# An antibody Fv against a Corynebacterium DUF433 protein

A tyrosine sits beside a proline on a surface loop, with acidic residues on either side. That tyrosine is the landmark of our site on the target, a DUF433 domain-containing protein from Corynebacterium.

Target sequence: MTRFDRITADPAILGGKPHIRGLRISVSMIAEMVAGGKTIDTILDEYPYLDRDDIHQALSYTAALADKEYYLDTQRPA

Starting Fv: VH: QVQLQESGPGLVAPSQSLSITCTVSGFSLTRSAVNWVRQPPGKGLEWLGMILASGETYYNSALKSRLSISKDNSKSQVFLKMNSLHTDDTARYYCARRKRQKSDYWGQGTTVTVSS VL: DIVLTQSPASLSASVGETVTITCRASGNIYKKLAWYQQKQGKSPQLLVYYASKLADGVPSRFSGSGSGTQYSLKINSLQPDDFGSYYCQHNPEISTFGGGTKLEIK

Co-folded model of the target and the binder:
């Protein structure tokens, strides 16, 4: 079981940036919205295809990157 | 209080374009998304697309080359355009408000018949 | 794209019975599944969203459940008003509907 099962990376999507479930919304975009003062409720209102678990995982992934203890289990092209 | 109402042409010839207007009240298009859904006679529901509060749009993959969704926030209107109509596009067309995981308010729908 | 297989396609039942309708997804949909009721000649009405949350005003005899690829709508103690068509929907950014289930009075 991966710690970040909603975080994916694909070179064809957002240049390979970590993103949510194959969607064109990156972890960094979510982190920047929160850093800019948006509440989780506001983000969910603006991006209704997201849920709280998506947001929590994006933020946890960001925290793991800052702590140098993350592992991203994603498929990369050959 | 929340209401959506579709307005369309009724009858359209094949190869022409369809334009439907969804007029909303009781909520703001700057805070909620709107879906478009159609239902051919005697058949199931088919999702067509969605426009977010931001104006970003998403389309049914099979139809996206023929679809365009736009809106005018100040007029509380959402627009559906479909090009290159076929008789198979005959259906009842609905708009529905989406707030987060809920598509909770639907218009009554408008019937469009594509026939020569 | 996610494909939803809804079953059964039609179902006959009597008032007072309990019925279950299923919706199987071709891949994990993370509980992003809604259920709708549609009576003949009317617009769809939301019953359940996010797999198990009841929409406002929906009687508690309706319940949704499931996770991953397997989802169900259960209707306890069928009422005459419950007969009609039921649809599941996977509703991320690009949505899909199941094929529908027609529930008829026996």
């Amino acid at each position: 079981m991966t710690r970040f099962d909603r975080i994916t990376a694909d070179p064809a999507i957002l240049g390979g940036k970590p993103h949510i479930r194959g969607l064109r919304i990156s972890v960094s975009m979510i982190a920047e919205m929160v850093a800019g003062g948006k509440t989780i409720d506001t983000i969910l209102d603006e991006y209704p295809y997201l849920d709280r678990d998506d947001i929590h995982q994006a933020l946890s992934y960001t925290a793991a990157l800052a702590d140098k203890e993350y592992y991203l289990d994603t498929q990369r092209p050959a | 209080q929340v209401q959506l109402q579709e307005s369309g042409p009724g009858l359209v010839a094949p190869s022409q374009s369809l334009s439907i207007t969804c007029t909303v009240s009781g909520f703001s298009l700057t805070r909620s998304a709107v879906n478009w859904v159609r239902q051919p006679p005697g058949k199931g529901l088919e999702w067509l697309g969605m426009i977010l509060a931001s104006g970003e749009t998403y389309y049914n993959s099979a139809l996206k080359s023929r679809l365009s969704i736009s809106k005018d926030n100040s007029k509380s209107q959402v627009f559906l355009k479909m090009n290159s109509l076929h008789t198979d596009d005959t259906a009842r067309y609905y708009c529905a408000r989406r707030k987060r995981q809920k598509s909770d308010y639907w218009g009554q729908g408008t019937t469009v018949t594509v026939s020569s | 794209d996610i494909v939803l297989t809804q079953s059964p396609a039609s179902l006959s039942a009597s008032v007072g019975e309990t019925v279950t309708i299923t919706c199987r997804a071709s891949g994990n949909i993370y509980k992003k599944l809604a259920w709708y009721q549609q009576k003949q000649g009317k617009s769809p009405q939301l019953l359940v969203y996010y797999a198990s949350k009841l929409a406002d005003g929906v009687p508690s005899r309706f319940s949704g459940s499931g996770s991953g690829t397997q989802y169900s709508l259960k209707i306890n103690s069928l009422q005459p008003d419950d007969f009609g068509s039921y649809y599941c929907q996977h509703n991320p950014e690009i949505s899909t509907f199941g094929g529908g289930t027609k529930l008829e009075i026996k």

All structures and binding effects here were computed, not measured, and may be mistaken. Numbering runs sequentially along each chain. Binder residues carry VH or VL, and unlabelled residues belong to the target.

In the starting model, both chains met that tyrosine, Tyr49. VH lay against Pro48, and VH Arg100 formed salt bridges with Asp41 and Asp45 on a helix. VL faced Arg6, Arg21, Asp51 and Asp54. Each trial was built on and compared with the incumbent, the best design up to that point.

## CDR-H3 and the proline loop

Trial 1 put leucine in place of VH Arg98, in CDR-H3, and histidine in place of VL Tyr30, in CDR-L1. Predicted binding was about the same, and neither swap was kept. Leucine still touched Pro48 but lacked arginine's hydrogen bond to its backbone. Histidine retained tyrosine's contact with Arg21 and lost the one with Arg6.

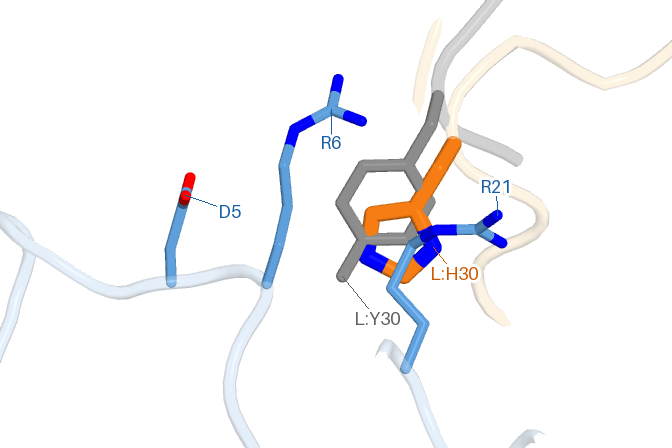
Histidine (orange) in place of VL Tyr30 (gray), with the target's Asp5, Arg6 and Arg21 in blue. Here and below, any dashes link polar atoms that lie close in one sampled model; only those that persist from model to model count as bonds in the text.

Trial 2, leucine in place of VH Gln101 in CDR-H3, was predicted to boost binding and became the incumbent. Glutamine had hydrogen-bonded to the backbone of Pro48 and Leu50. Leucine bonded to Pro48 through its own backbone and laid its side chain against Tyr49, so nonpolar packing on the ring plausibly supplied the gain. Elsewhere, VL Glu93 gained a hydrogen bond to the Arg24 backbone.

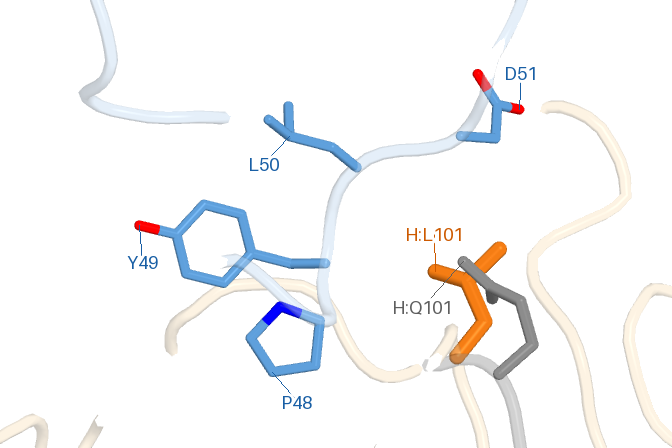
Leucine in place of VH Gln101, with Pro48, Tyr49, Leu50 and Asp51.

## The light-chain edge and its VH neighbors

In trial 3, arginine went in place of VL Tyr30. Predicted binding was far weaker, and the swap was dropped. The incumbent's tyrosine rested on Arg6 and hydrogen-bonded to the Asp5 backbone, whereas arginine found no stable partner. VH Leu101 also left Tyr49, suggesting that the cost came from a wider shift in this pose.

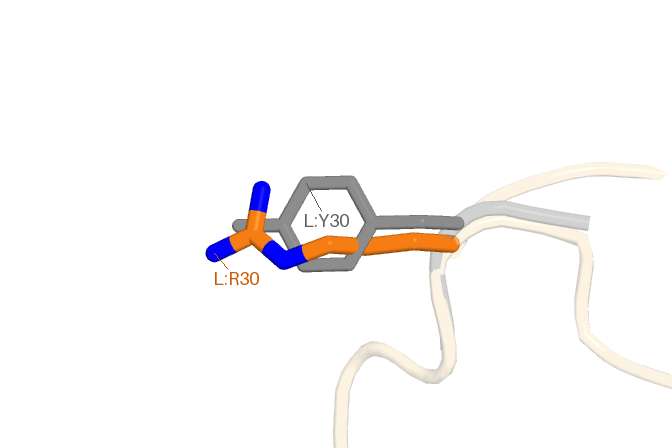
Arginine in place of VL Tyr30, with the old binder overlaid on the new pose and no target residue near enough to draw.

Trial 4 combined isoleucine in place of VH Ala33, in CDR-H1, with histidine in place of VL Tyr50, in CDR-L2. The pair was computed to be highly unfavorable and was discarded. Alanine had grazed Pro48, and tyrosine had packed against Asp51 and hydrogen-bonded to it. The new complex could not be modelled reliably, so crowding by isoleucine and a lost bond to Asp51 are only guesses.

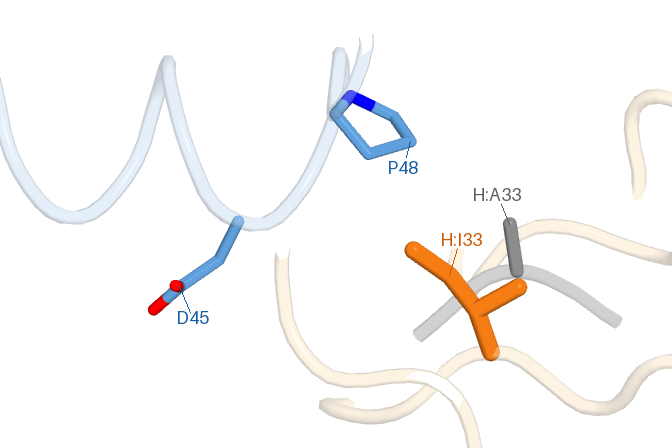
Isoleucine in place of VH Ala33, with Asp45 and Pro48.

With leucine in place of VL Tyr30, trial 5 left predicted binding essentially unchanged, and tyrosine stayed. Leucine gave up the Asp5 hydrogen bond but lay against Arg6 and Arg21. Arginine's hydrocarbon stem offers a packing surface, which may be why an aromatic ring was dispensable.

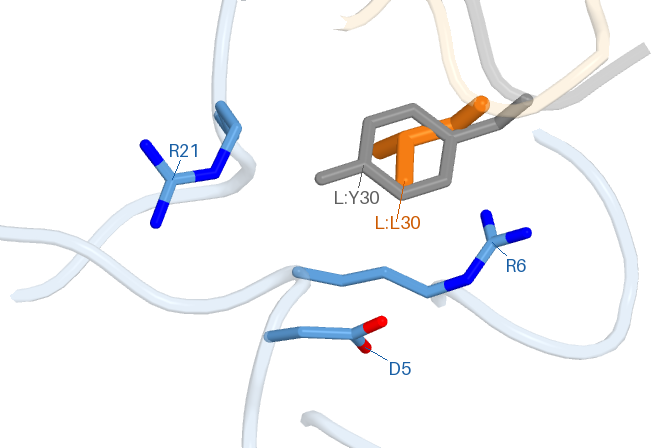
Leucine in place of VL Tyr30, with Asp5, Arg6 and Arg21.

Trial 6 paired arginine in place of VL Tyr30 with serine in place of VL Asn91, in CDR-L3. This design was predicted to bind more weakly and was set aside. Tyrosine's contacts with Asp5 and Arg6 vanished, as did asparagine's faint touch on Tyr49, and neither newcomer settled on the target. VH Leu101 again lost Tyr49, echoing trial 3.

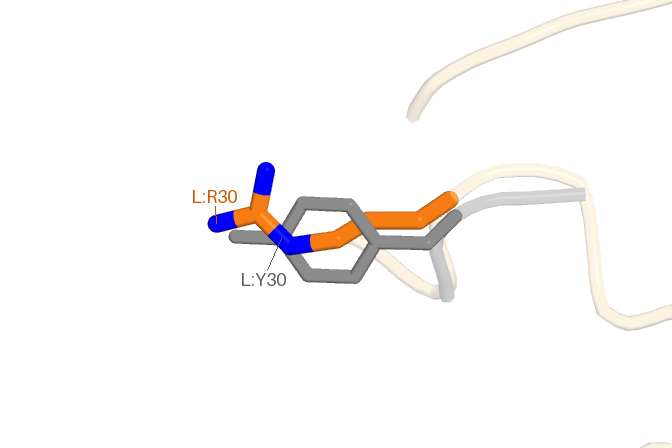
Arginine in place of VL Tyr30, with the old binder superposed on the new pose and no target residue within drawing range.

## The heavy-chain face and the acidic flanks

Trial 7 placed serine in place of VH Arg98. Predicted binding was stronger, giving a new incumbent. By then the arginine merely leaned on Pro48, and serine did likewise. VH Ala53 gained contact with Glu46, while VH Tyr58 lost its hydrogen bond to Tyr49. Removing a charge with no salt bridge may have helped, though the contacts give no clear explanation.

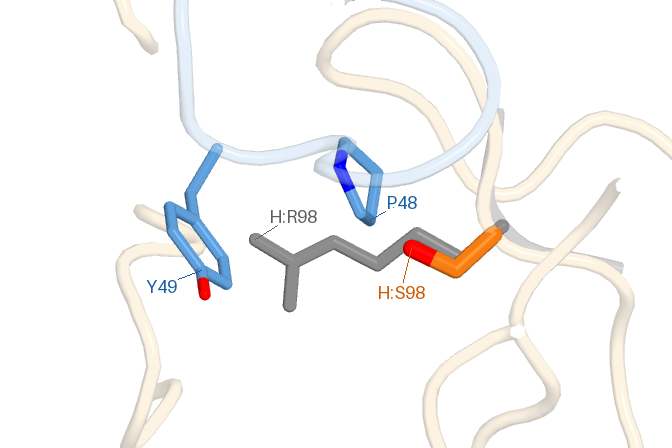
Serine in place of VH Arg98, with Pro48 and Tyr49.

In trial 8, glycine in place of VH Ala53, in CDR-H2, came with leucine in place of VL Tyr50. Together they were predicted to diminish binding, and both were dropped. Glycine lost alanine's contact with Glu46. Leucine, lacking tyrosine's hydroxyl, could not hydrogen-bond to Asp51 and scarcely reached it. Either loss could have been responsible.

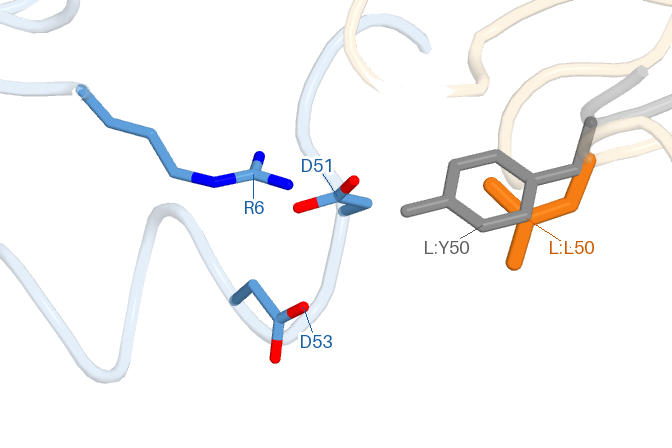
Leucine in place of VL Tyr50, with Arg6, Asp51 and Asp53.

Leucine in place of VH Ser54, also in CDR-H2, made no real difference to predicted binding in trial 9 and was not adopted. Serine had only brushed Tyr47, while leucine reached Glu46, and VH Tyr58 regained its bond to Tyr49. Extra contact alone was apparently not enough.

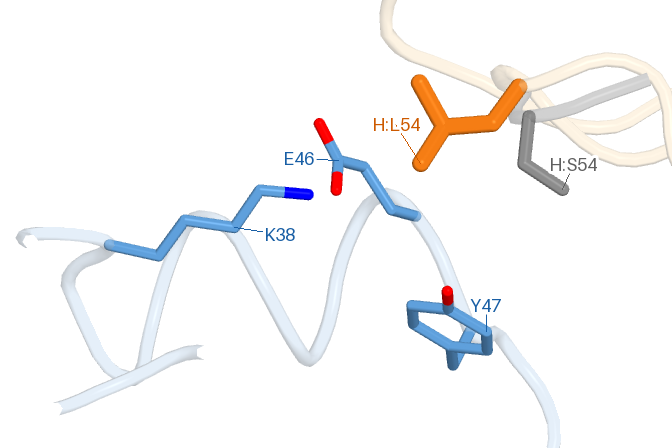
Leucine in place of VH Ser54, with Lys38, Glu46 and Tyr47.

Trial 10 used tyrosine in place of VH Arg31, in CDR-H1, and leucine in place of VL Asn91. Predicted binding held level, so the incumbent stood. Before and after, VH position 31 skimmed Asp45 and Glu46, and VL position 91 skimmed Tyr49.

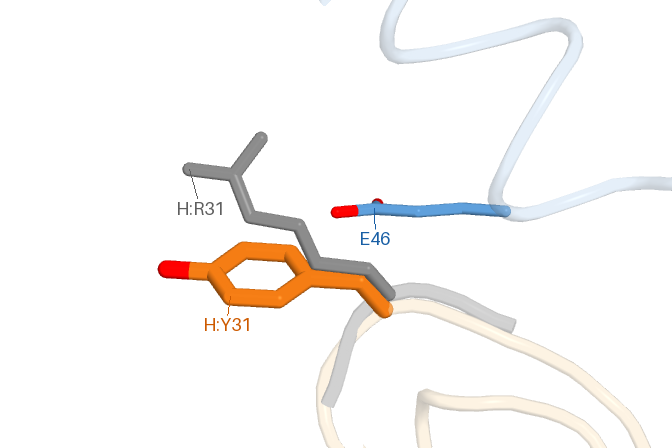
Tyrosine in place of VH Arg31, with Glu46.

For trial 11, methionine in place of VH Ser98 was computed to be neutral, and serine remained. Both rested on Pro48, so the longer side chain found no new partner.

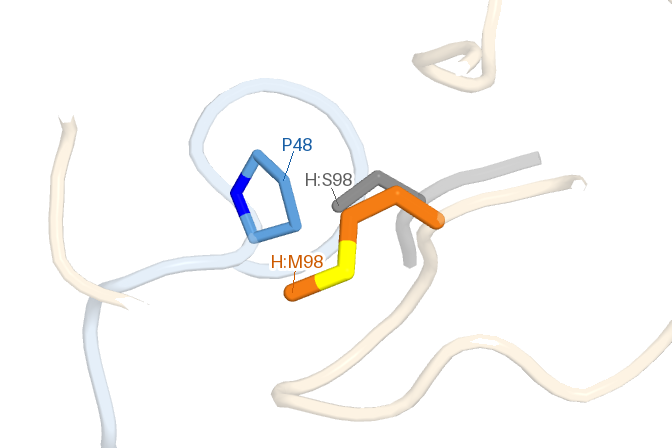
Methionine in place of VH Ser98, with Pro48.

Trial 12, histidine in place of VH Tyr58 in CDR-H2, left predicted binding much as it was and was not retained. Either ring only grazed Tyr49, so little seemed at stake.

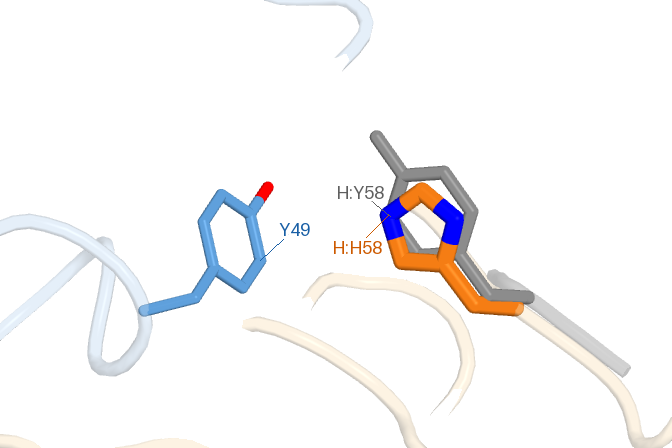
Histidine in place of VH Tyr58, with Tyr49.

Trial 13 put alanine in place of VL Lys32, in CDR-L1. Predicted binding hardly moved, and lysine stayed. Lysine had formed a salt bridge with Asp54, touched Asp51 and hydrogen-bonded to the Tyr49 backbone, but it also sat near the like-charged Arg6. Alanine just brushed Arg21. Relief from repulsion, along with rearranged VH contacts, may have offset the losses.

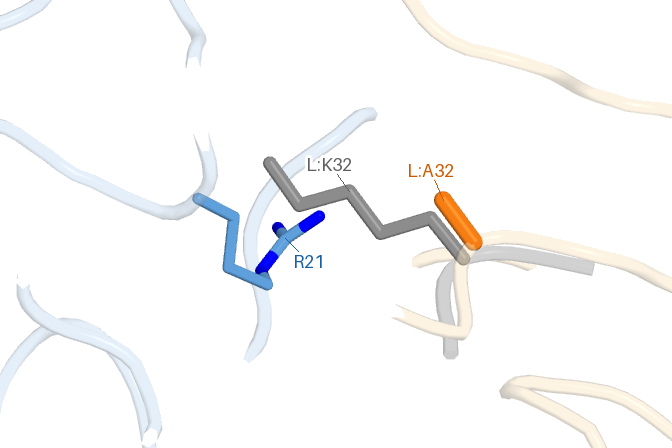
Alanine in place of VL Lys32, with the old binder overlaid on the new pose and Arg21 drawn.

Serine in place of VH Arg31 was computed to be unfavorable in trial 14 and was rejected. Both residues made only marginal contact with Asp45 and Glu46, which leaves the result unexplained. Since tyrosine had been tolerated in trial 10, size may have mattered more than charge.

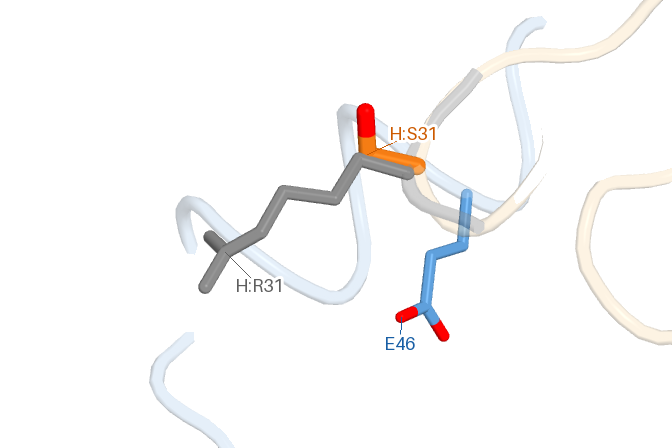
Serine in place of VH Arg31, with Glu46.

Trial 15 joined leucine in place of VH Ser54 with leucine in place of VH Ser98. The design was predicted to bind more tightly and became the incumbent. VH Leu54 traded a faint touch on Tyr47 for packing against Glu46, and VH Leu98 took over serine's contact with Pro48, a good nonpolar match. VH Leu54 alone had been neutral, and VH Leu98 was never tried alone, so the credit belongs to the pair.

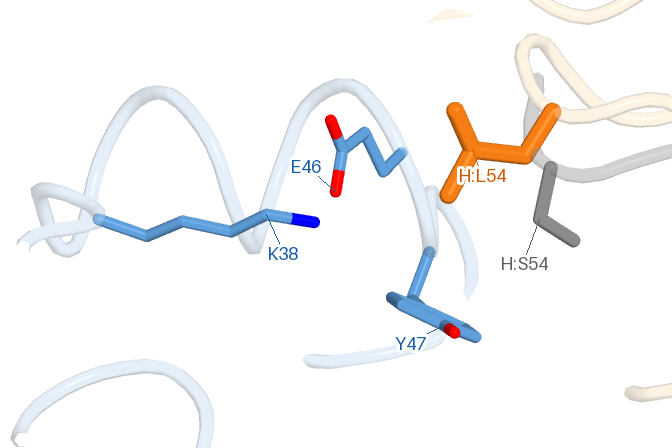
Leucine in place of VH Ser54, with Lys38, Glu46 and Tyr47.

## Around the rim of the site

Trial 16 put arginine in place of VL Tyr30 on this new incumbent. Predicted binding was about equal, and tyrosine was retained. Arginine preserved tyrosine's Arg6 contact and Asp5 backbone bond. It added a salt bridge to Asp5, perhaps cancelled by repulsion from Arg6 and Arg21. Compared with trial 3, this suggests that a swap's effect depends on the surrounding design and its pose.

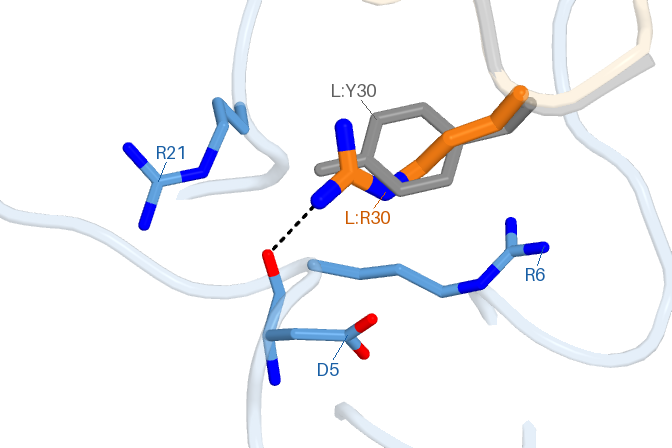
Arginine in place of VL Tyr30, with Asp5, Arg6 and Arg21.

Trial 17 changed CDR-L3, with threonine in place of VL Asn91 and serine in place of VL Glu93. The swaps were predicted to diminish binding and were not kept. Threonine, like asparagine, hardly met Tyr49. Glutamate had spanned Leu23, Arg24 and Tyr49 and bonded to the Arg24 backbone, while serine reached only Tyr49. That shorter reach is a likely cause, though neither swap was isolated.

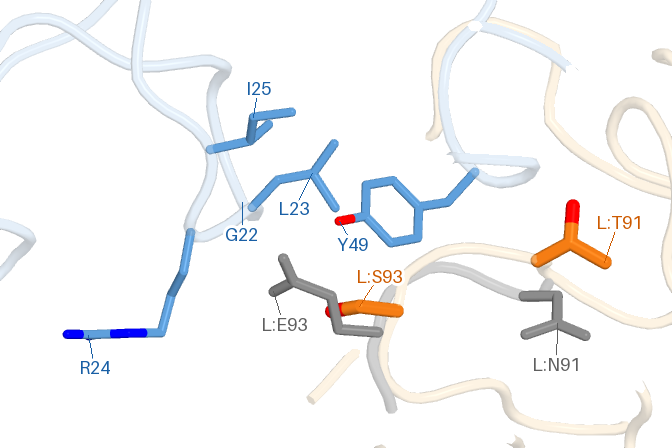
Serine in place of VL Glu93 and threonine in place of VL Asn91, with Leu23, Arg24 and Tyr49 among the target residues.

Trial 18 revisited histidine in place of VH Tyr58. Once more predicted binding was effectively unchanged, and the incumbent stood. Both rings remained at the fringe of Tyr49.

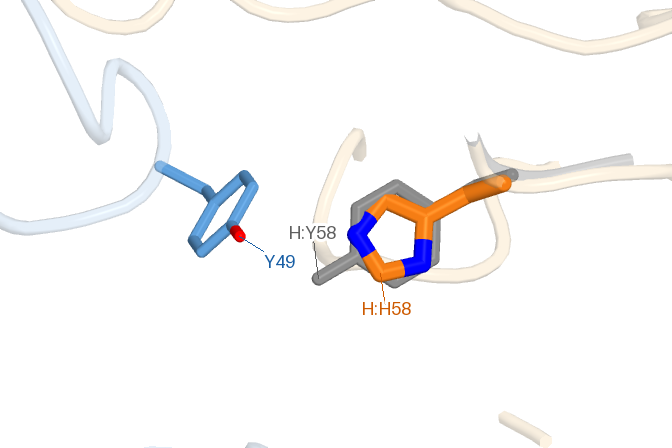
Histidine in place of VH Tyr58, beside Tyr49.

## The whole interface

The best design came from trial 15. It carried leucines in place of VH Ser54, VH Arg98 and VH Gln101, with VL unaltered. Its interface was modelled with confidence, and its predicted binding was far stronger than the starting design's.

Final Fv: VH: QVQLQESGPGLVAPSQSLSITCTVSGFSLTRSAVNWVRQPPGKGLEWLGMILALGETYYNSALKSRLSISKDNSKSQVFLKMNSLHTDDTARYYCARLKRLKSDYWGQGTTVTVSS VL: DIVLTQSPASLSASVGETVTITCRASGNIYKKLAWYQQKQGKSPQLLVYYASKLADGVPSRFSGSGSGTQYSLKINSLQPDDFGSYYCQHNPEISTFGGGTKLEIK

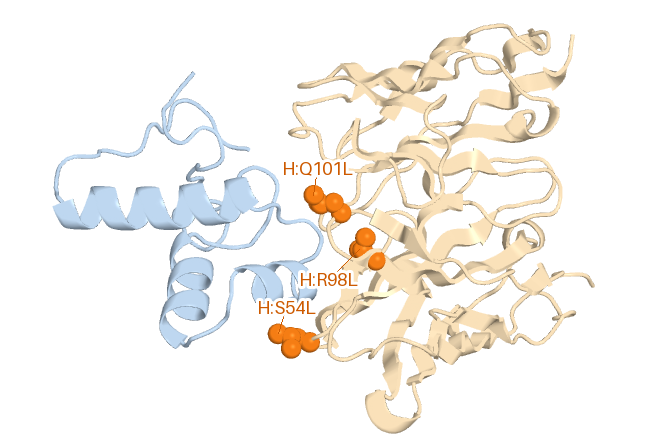
The final complex, with the target in pale blue, the binder in pale orange and the changed side chains as orange spheres.

The predictions favored a nonpolar center over Pro48 and Tyr49, built from leucines at VH 98 and 101 alongside VH Met50 and VH Leu52. At its edge, VH Leu54 on Glu46 paid off only in company with VH Leu98.

Around that center, they favored keeping side chains with the reach for polar bonds: VL Tyr50 to Asp51 and VL Glu93 to the Arg24 backbone, although both were only changed in paired swaps. VH Arg100 kept its salt bridges to Asp41 and Asp45 but was never varied. VH 31 appeared to prefer a large residue, VL 30 accepted tyrosine or leucine against Arg6, and VH 58 and VL 32 tolerated the swaps tried.

The predictions argued against arginine at VH 98, serine at VH 31, and the combination of isoleucine at VH 33 with histidine at VL 50. Arginine at VL 30 was also best avoided, being neutral at best and very costly at worst in these models.